Scientist: The target is a Fic family protein from Pseudomonadota, possibly just one domain of it. The site is mostly helical, with a proline-rich loop alongside, and the binder is a 93-residue minibinder.

Target sequence: MYPPSYPPSYPQAIKLLTSLNNYDNQVITRQEWMDLLGLKDSRNFRKVYLNPALTAGLIEMTIPDKPNSPNQQYRLTTLGKAVVK

Starting binder: EPGEGTEEGRREMARDLAQVRRLSREFRRIIRNIQRRVSRRNLENFVNFIRRLIREGLSPTAMFAVIAMMAAIGTSNPAVRRVIRRSMRLLSQ

Modelled complex:
Amino acid sequence: MYPPSYPPSYPQAIKLLTSLNNYDNQVITRQEWMDLLGLKDSRNFRKVYLNPALTAGLIEMTIPDKPNSPNQQYRLTTLGKAVVK
Amino acid sequence: EPGEGTEEGRREMARDLAQVRRLSREFRRIIRNIQRRVSRRNLENFVNFIRRLIREGLSPTAMFAVIAMMAAIGTSNPAVRRVIRRSMRLLSQ
């Protein structure tokens, strides 16, 4: 309760990246990604998974010019692919 | 949840960075030992490091940062990459 969120376990972080690597065309929207993983809390997903993975350079936006675009999608960087290989 | 500009948020970030630095130093030391000699002991040290990483309550930022650092090192060293991949697979079961 008092920590605002618990960090993902290491297997959960790897599962996030692996799920994108195995996804059709390896490009996914946030909502598609959450649906794929069975996650329902969008704010928590952004805080715990999406934003940390972006900051670490493991994933990147397909429309970096418009970070808040409703059409925004994500893909693994070269570094992110290295994690899951 | 504390914002990045609050005093609590700044302390949380500082703890995350210190943790990342500490784990990075230990990881680099383990990798240097493997690069000098691939041995059962050196591989066990790596597996134990990964087990500890799983048990520590890393922030999301720290967790992904350490994962990224390990991947960057493994990209330049196929033997290290194979050890990392095997360890991740074992620990994901």

How do they meet?

Colleague: Mainly through the binder's third helix. Its Pro60 rests on the target's Pro7, Pro8, Val48 and Pro52, and its Phe64 sits among the target's Ala13, Leu16, Tyr49, Pro52, Ala53 and Leu58. Every structure and binding outcome here comes from computation, not experiment.

Scientist: Suppose the first round introduces A71W and R85E. What happens to binding?

Colleague: It probably weakens. In helix 3, Ala71 touches the target's Leu79 and Val83, while tryptophan keeps only Val83. In helix 4, Arg85 hydrogen-bonds to the backbone of the target's Lys85, which glutamate cannot replicate. The pose shifts, and either mutation could be responsible. We keep the starting design.

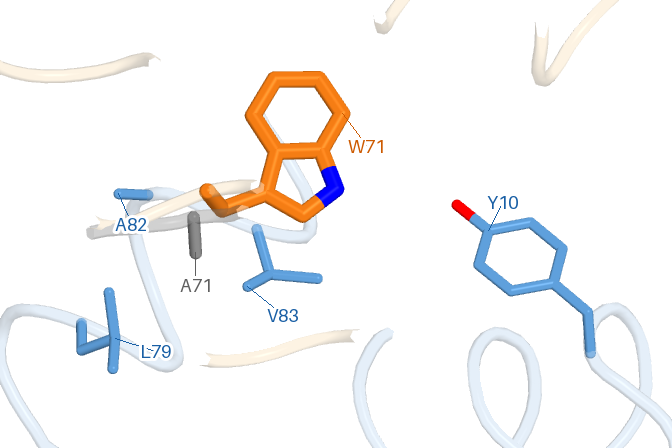
A71W near the target's Tyr10, Leu79 and Val83, with the old side chain gray, the new one orange and target residues blue. The close-ups each come from a single predicted structure, whose polar contacts are dashed; the discussion ignores those that don't recur across predictions.

Scientist: What is the impact of M13E with V38P?

Colleague: Predicted binding increases, making this the best design so far. Neither position, in helix 1 and a loop respectively, holds a steady target contact before or after. Elsewhere, the binder's Glu12 gains a salt bridge to the target's Lys47 and its Thr61 meets the target's Thr55, though its Ala71 leaves Leu79. The benefit seems indirect, and I can't assign it to one mutation.

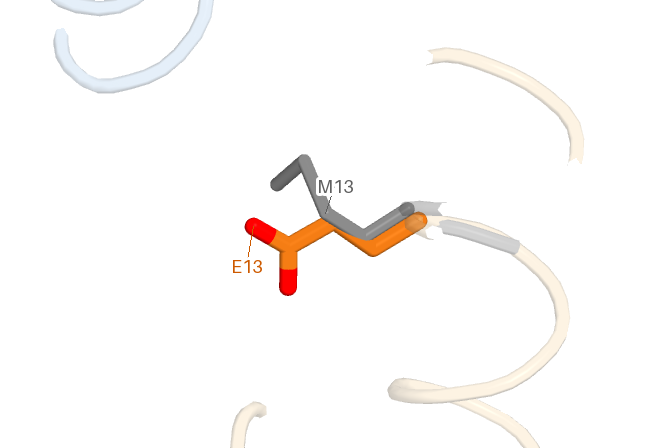
M13E, with the old binder laid onto the new pose and no target residue close enough to draw.

Scientist: I only have budget for improvements. Does M70Q qualify?

Colleague: It does; predicted binding rises sharply. Met70 in helix 3 only grazes the target's Tyr10, and glutamine has no lasting contact. But the pose shifts. The binder's Glu12 gains a salt bridge to the target's Arg43, Asp16 gains one to Lys47, and Glu13 settles against Arg46, while some packing on the target's Tyr10, Ile14 and Val83 goes. Perhaps the polar replacement favors a pose that brings acidic helix 1 against this basic patch. M70Q joins the best design so far.

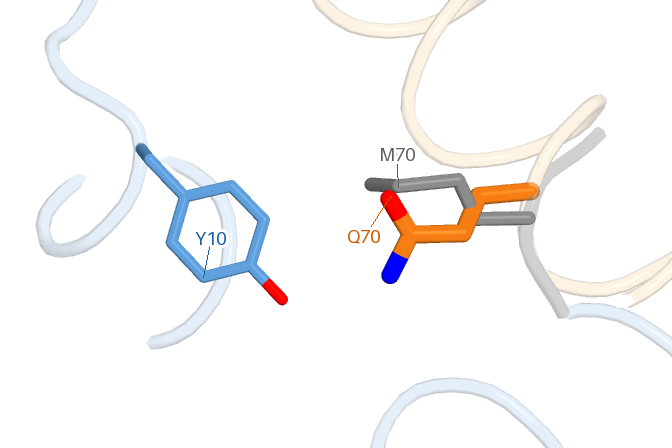
M70Q beside the target's Tyr10.

Scientist: How would binding shift with P60G and A65V?

Colleague: It would probably not shift. Both are in helix 3. Glycine gives up proline's packing on the target's Ser5, Tyr6, Pro7 and Val48, and merely brushes Pro52. Valine sits more fully against the target's Ala56 than alanine does, and helix 1 gains contacts too. Gains may offset losses; neither mutation is kept.

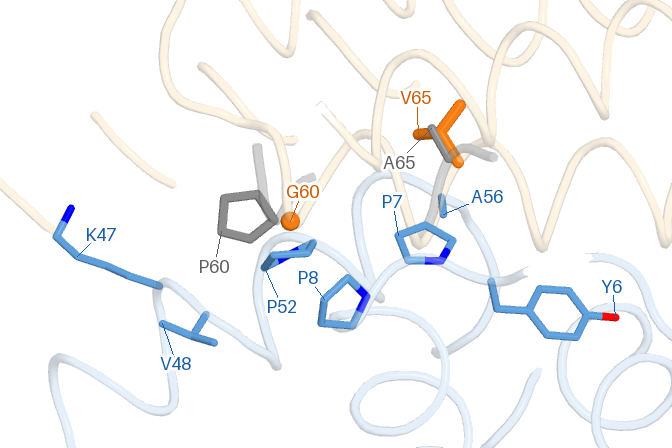
P60G and A65V with the target's Tyr6, Pro7, Val48, Pro52 and Ala56.

Scientist: Does binding get worse or better with S24V and A68E?

Colleague: Much worse, most likely. Ser24 in helix 1 lies against the target's Thr55, and Ala68 in helix 3 against its Ala56 and Leu58. The variant has no reliable pose, so I can't describe new contacts. A charge in that snug, nonpolar spot is a plausible cause, but valine may contribute. Both are dropped.

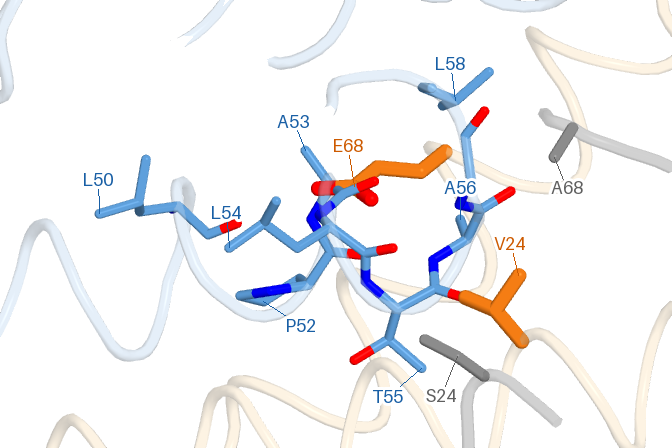
A68E and S24V laid onto the earlier pose, near the target's Thr55, Ala56 and Leu58.

Scientist: I'm deciding whether to order F64Y with A68I. Is it better or worse than the best design so far?

Colleague: Far worse in the prediction, so leave it. Tyrosine loses phenylalanine's contacts with the target's Pro8, Leu16 and Tyr49. Isoleucine keeps Ala56 and Leu58 and adds Leu79. The hydroxyl may suit the greasy pocket poorly, or the branched isoleucine may prop the helix away; this pair can't tell us which.

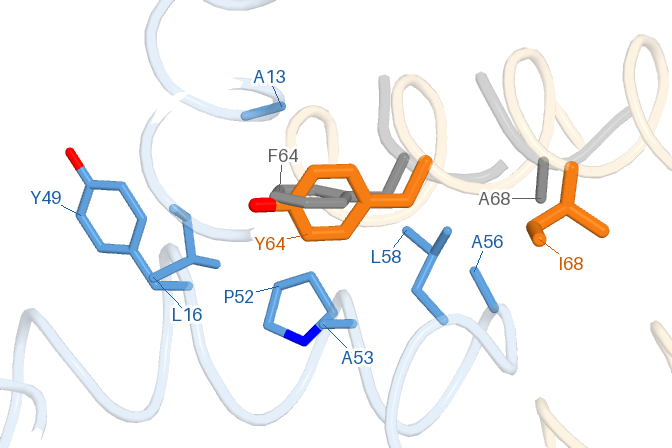
F64Y and A68I among the target's Ala13, Leu16, Tyr49, Pro52, Ala56 and Leu58.

Scientist: Suppose we introduce E12P. What happens?

Colleague: Probably little change, so it isn't kept. Proline loses Glu12's salt bridges to the target's Arg43 and Lys47. The binder's Glu13 and Asp16 also lose their partners, while its Val20 gains the target's Thr55. That suggests the charge pairs are dispensable, perhaps because exposed salt bridges compete with water.

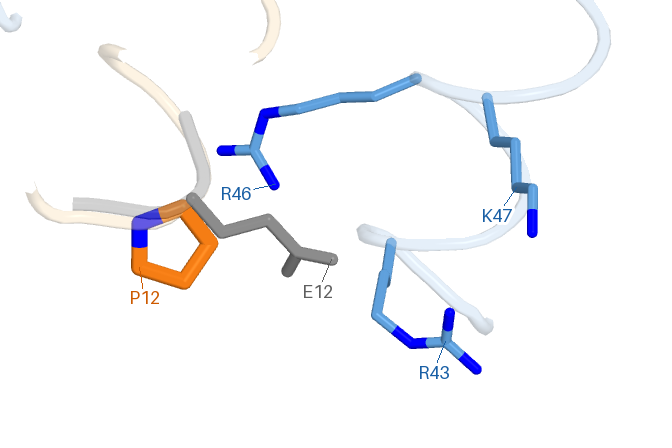
E12P by the target's Arg43, Arg46 and Lys47.

Scientist: What impact do V20A and A72L have?

Colleague: Predicted binding is essentially unaffected. In helix 1, Val20 leans on the target's Asn51 and Leu54, whereas alanine makes a backbone hydrogen bond to Thr55. In helix 3, Leu72 touches the target's Leu79 just as Ala72 does, and the binder's Ala71 loses that contact. These look like even trades, and neither is carried forward.

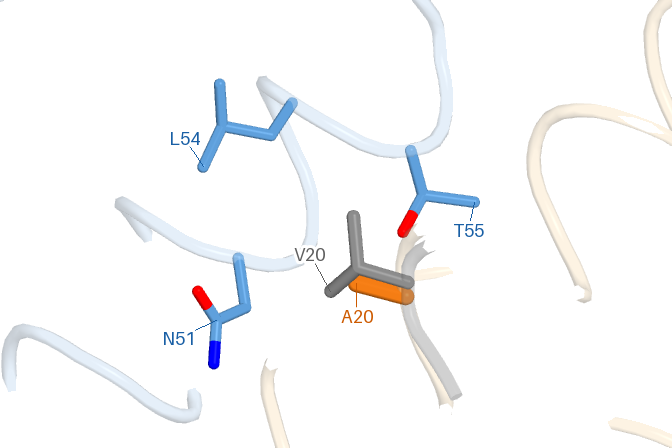
V20A near the target's Asn51, Leu54 and Thr55.

Scientist: Would D16M earn a place in my budget?

Colleague: No; modelled binding is flat. Asp16 in helix 1 pairs with the target's Lys47, while uncharged methionine only skims Arg46, Lys47 and Asn51. The binder's Glu12 loses Lys47 too. Again, the salt bridges seem to contribute little.

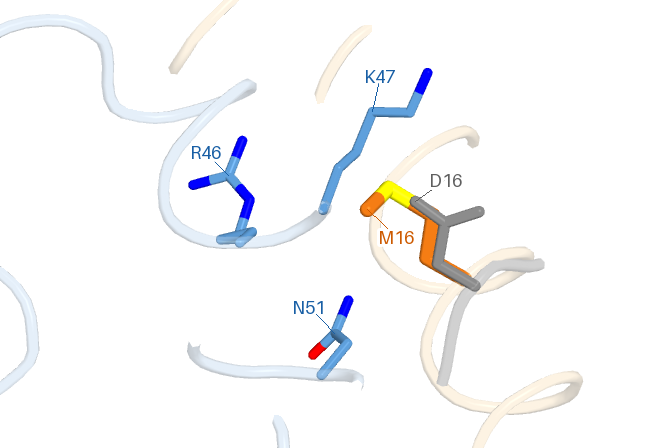
D16M alongside the target's Arg46, Lys47 and Asn51.

Scientist: How would binding shift if the binder took on E12L and F27L?

Colleague: It would likely weaken greatly, so both are discarded. These helix 1 leucines make no steady target contact, giving up Glu12's bridges to the target's Arg43 and Lys47 and Phe27's packing on its Ala56. Since E12P is tolerated, the lost bridges alone are an unlikely explanation. Losing both ends of the helix's contact strip might matter more.

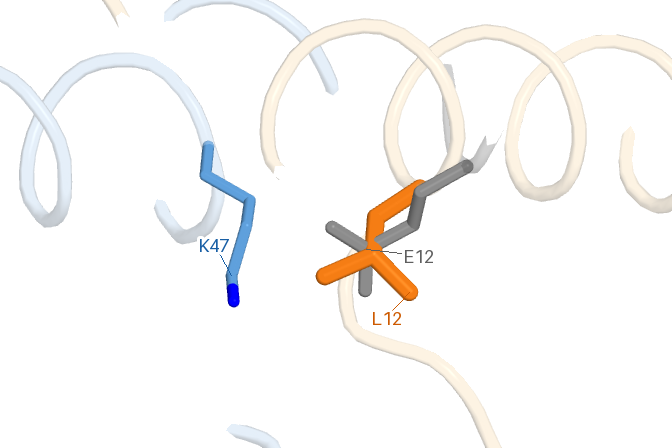
E12L near the target's Lys47, with the old binder laid onto the new pose.

Scientist: Is binding worse or better with F64W?

Colleague: Most likely neither. Tryptophan keeps phenylalanine's contacts, reaches the target's Leu17 and hydrogen-bonds to the backbone of its Val48. The pocket apparently accepts a larger aromatic ring, even one with a polar group, without rewarding it. Phe64 stays.

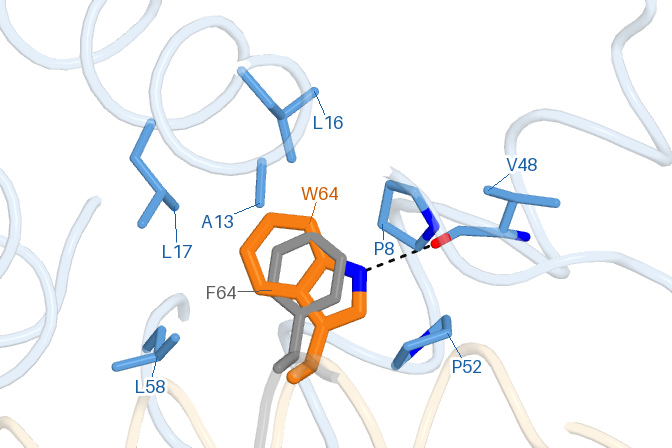
F64W among the target's Pro8, Leu16, Leu17, Val48, Pro52 and Leu58.

Scientist: If I order L91W, does it bind better or worse than the best design so far?

Colleague: Worse; predicted binding drops steeply. Leu91 in helix 4 hardly reaches the target's Pro7, and tryptophan rests on it. However, the binder's Ser59 loses Pro7, and its Glu12 and Asp16 lose the target's Lys47. The bulky ring may disturb how the binder sits, though these contacts don't explain so large a drop. Leu91 stays.

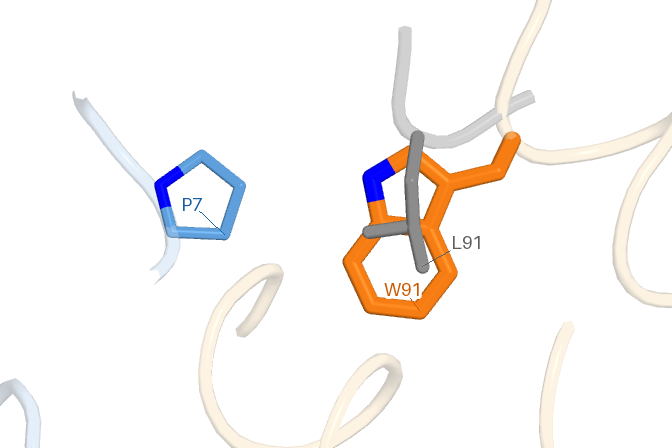
L91W next to the target's Pro7.

Scientist: Suppose L17F and L23Y go in. What happens to binding?

Colleague: Probably very little. In helix 1, Phe17 retains leucine's contact with the target's Pro67 and adds its Met61. Tyr23, like leucine, only grazes the target's Thr55. There seems to be room for rings here, but no evident benefit, so neither is adopted.

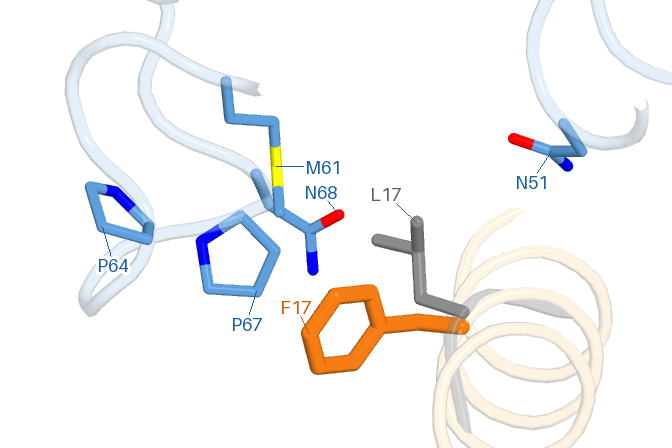
L17F near the target's Met61 and Pro67.

Scientist: What is the impact of S24R with P60G?

Colleague: Computed binding is about the same, and we keep neither. Arginine lies on the target's Thr55 as serine does, so position 24 evidently has room. Glycine again surrenders most of proline's packing, while the binder's Met63 and Ile67 pick up the target's Ser9 and Ile14. Pro60 looks replaceable, at least with these accompanying mutations.

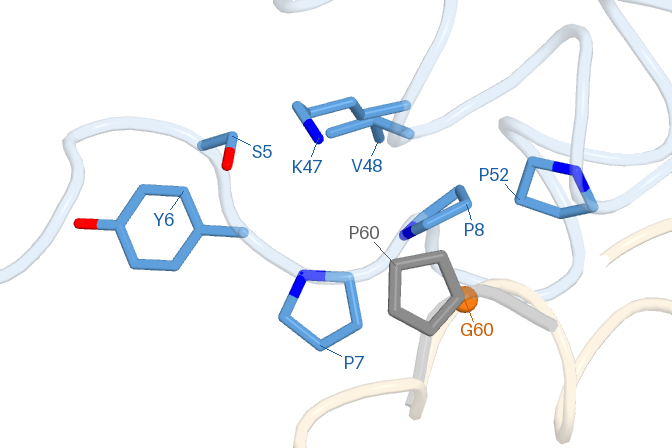
P60G with the target's Ser5, Tyr6, Pro7, Pro8, Val48 and Pro52.

Scientist: Do S59R and A65M qualify as an improvement worth paying for?

Colleague: They don't; predicted binding is level. At the start of helix 3, arginine exchanges serine's contact with the target's Pro7 for Tyr6, which the binder's Pro60 loses. Met65 covers the target's Thr55 and Ala56, where alanine just brushes Ala56. As with A65V, extra packing brings the pair no net gain.

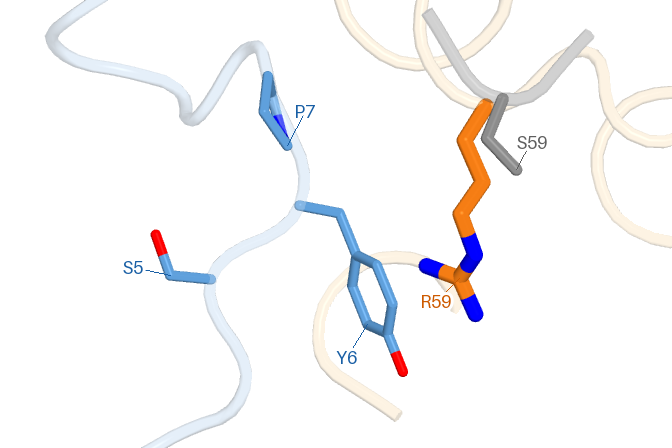
S59R beside the target's Ser5, Tyr6 and Pro7.

Scientist: How would binding shift with R21E and F27L?

Colleague: It would probably hold steady, and neither is kept. Glutamate loses Arg21's faint contact with the target's Pro67. This time Leu27 maintains phenylalanine's contact with the target's Ala56. So leucine can serve here, and the earlier drop probably reflects E12L or that particular combination.

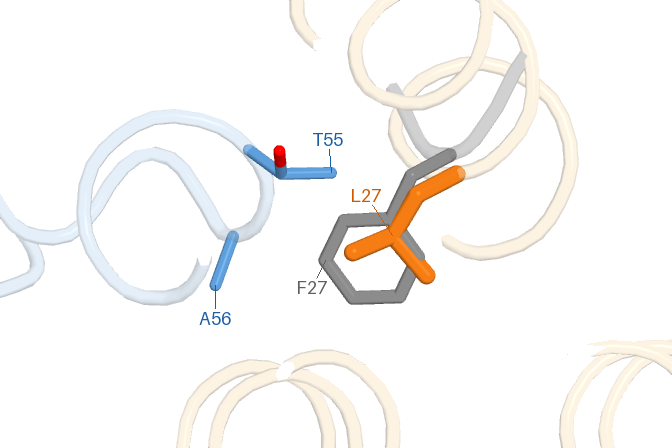
F27L by the target's Thr55 and Ala56.

Scientist: Does R21L make binding worse or better?

Colleague: Neither, most likely. Arginine's glancing contact with the target's Pro67 becomes an equally slight one with its Met61. This helix 1 position seems too peripheral for charge or hydrophobicity to matter much. Arg21 stays.

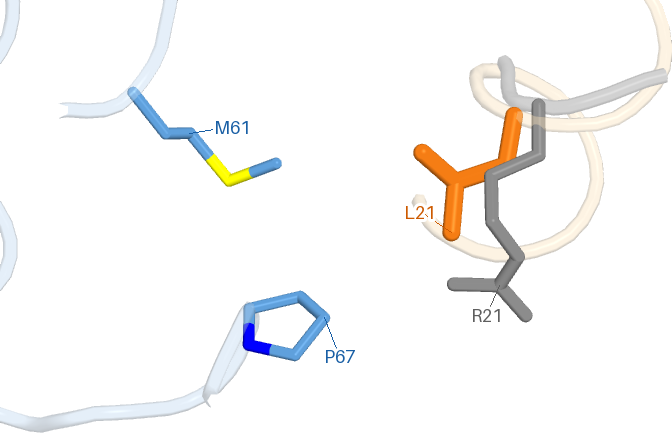
R21L near the target's Met61 and Pro67.

Scientist: Which design is best overall?

Colleague: The one carrying M13E, V38P and M70Q. It is predicted to bind far better than the start, with a confidently modelled interface.

Final binder: EPGEGTEEGRREEARDLAQVRRLSREFRRIIRNIQRRPSRRNLENFVNFIRRLIREGLSPTAMFAVIAMQAAIGTSNPAVRRVIRRSMRLLSQ

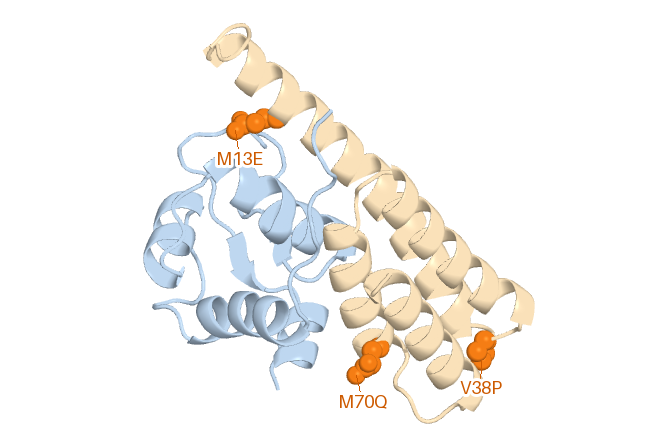
The final complex, with the target pale blue, the binder pale orange and side chains that differ from the start as orange spheres.

Scientist: So what does this target want from a binder?

Colleague: The predictions favor a nonpolar face on helix 3. Position 64 takes phenylalanine or tryptophan, filling the pocket around the target's Leu16, Tyr49, Pro52 and Leu58. The binder's Ile67 covers the target's Tyr10 and Val83, and its small Ala68 fits against Ala56 and Leu58. At position 70, glutamine is strongly favored over methionine, although it makes no steady contact itself.

Helix 1 supplies a second strip, with a hydrophobic residue at 27 on the target's Ala56 and acids at 12, 13 and 16 facing its Arg43, Arg46 and Lys47. Those salt bridges accompany the improvements, yet can be lost with little predicted cost. Binder positions 17, 20, 21, 23, 59, 60 and 65 appear tolerant.

Avoid tryptophan at 91 and the pairing of E12L with F27L. Be wary of bulk or charge at 68, tyrosine at 64, valine at 24, and A71W with R85E, remembering that these are only tested in pairs. Added contacts alone are a poor guide to predicted binding here, since the largest gain comes with a change in how the whole binder sits.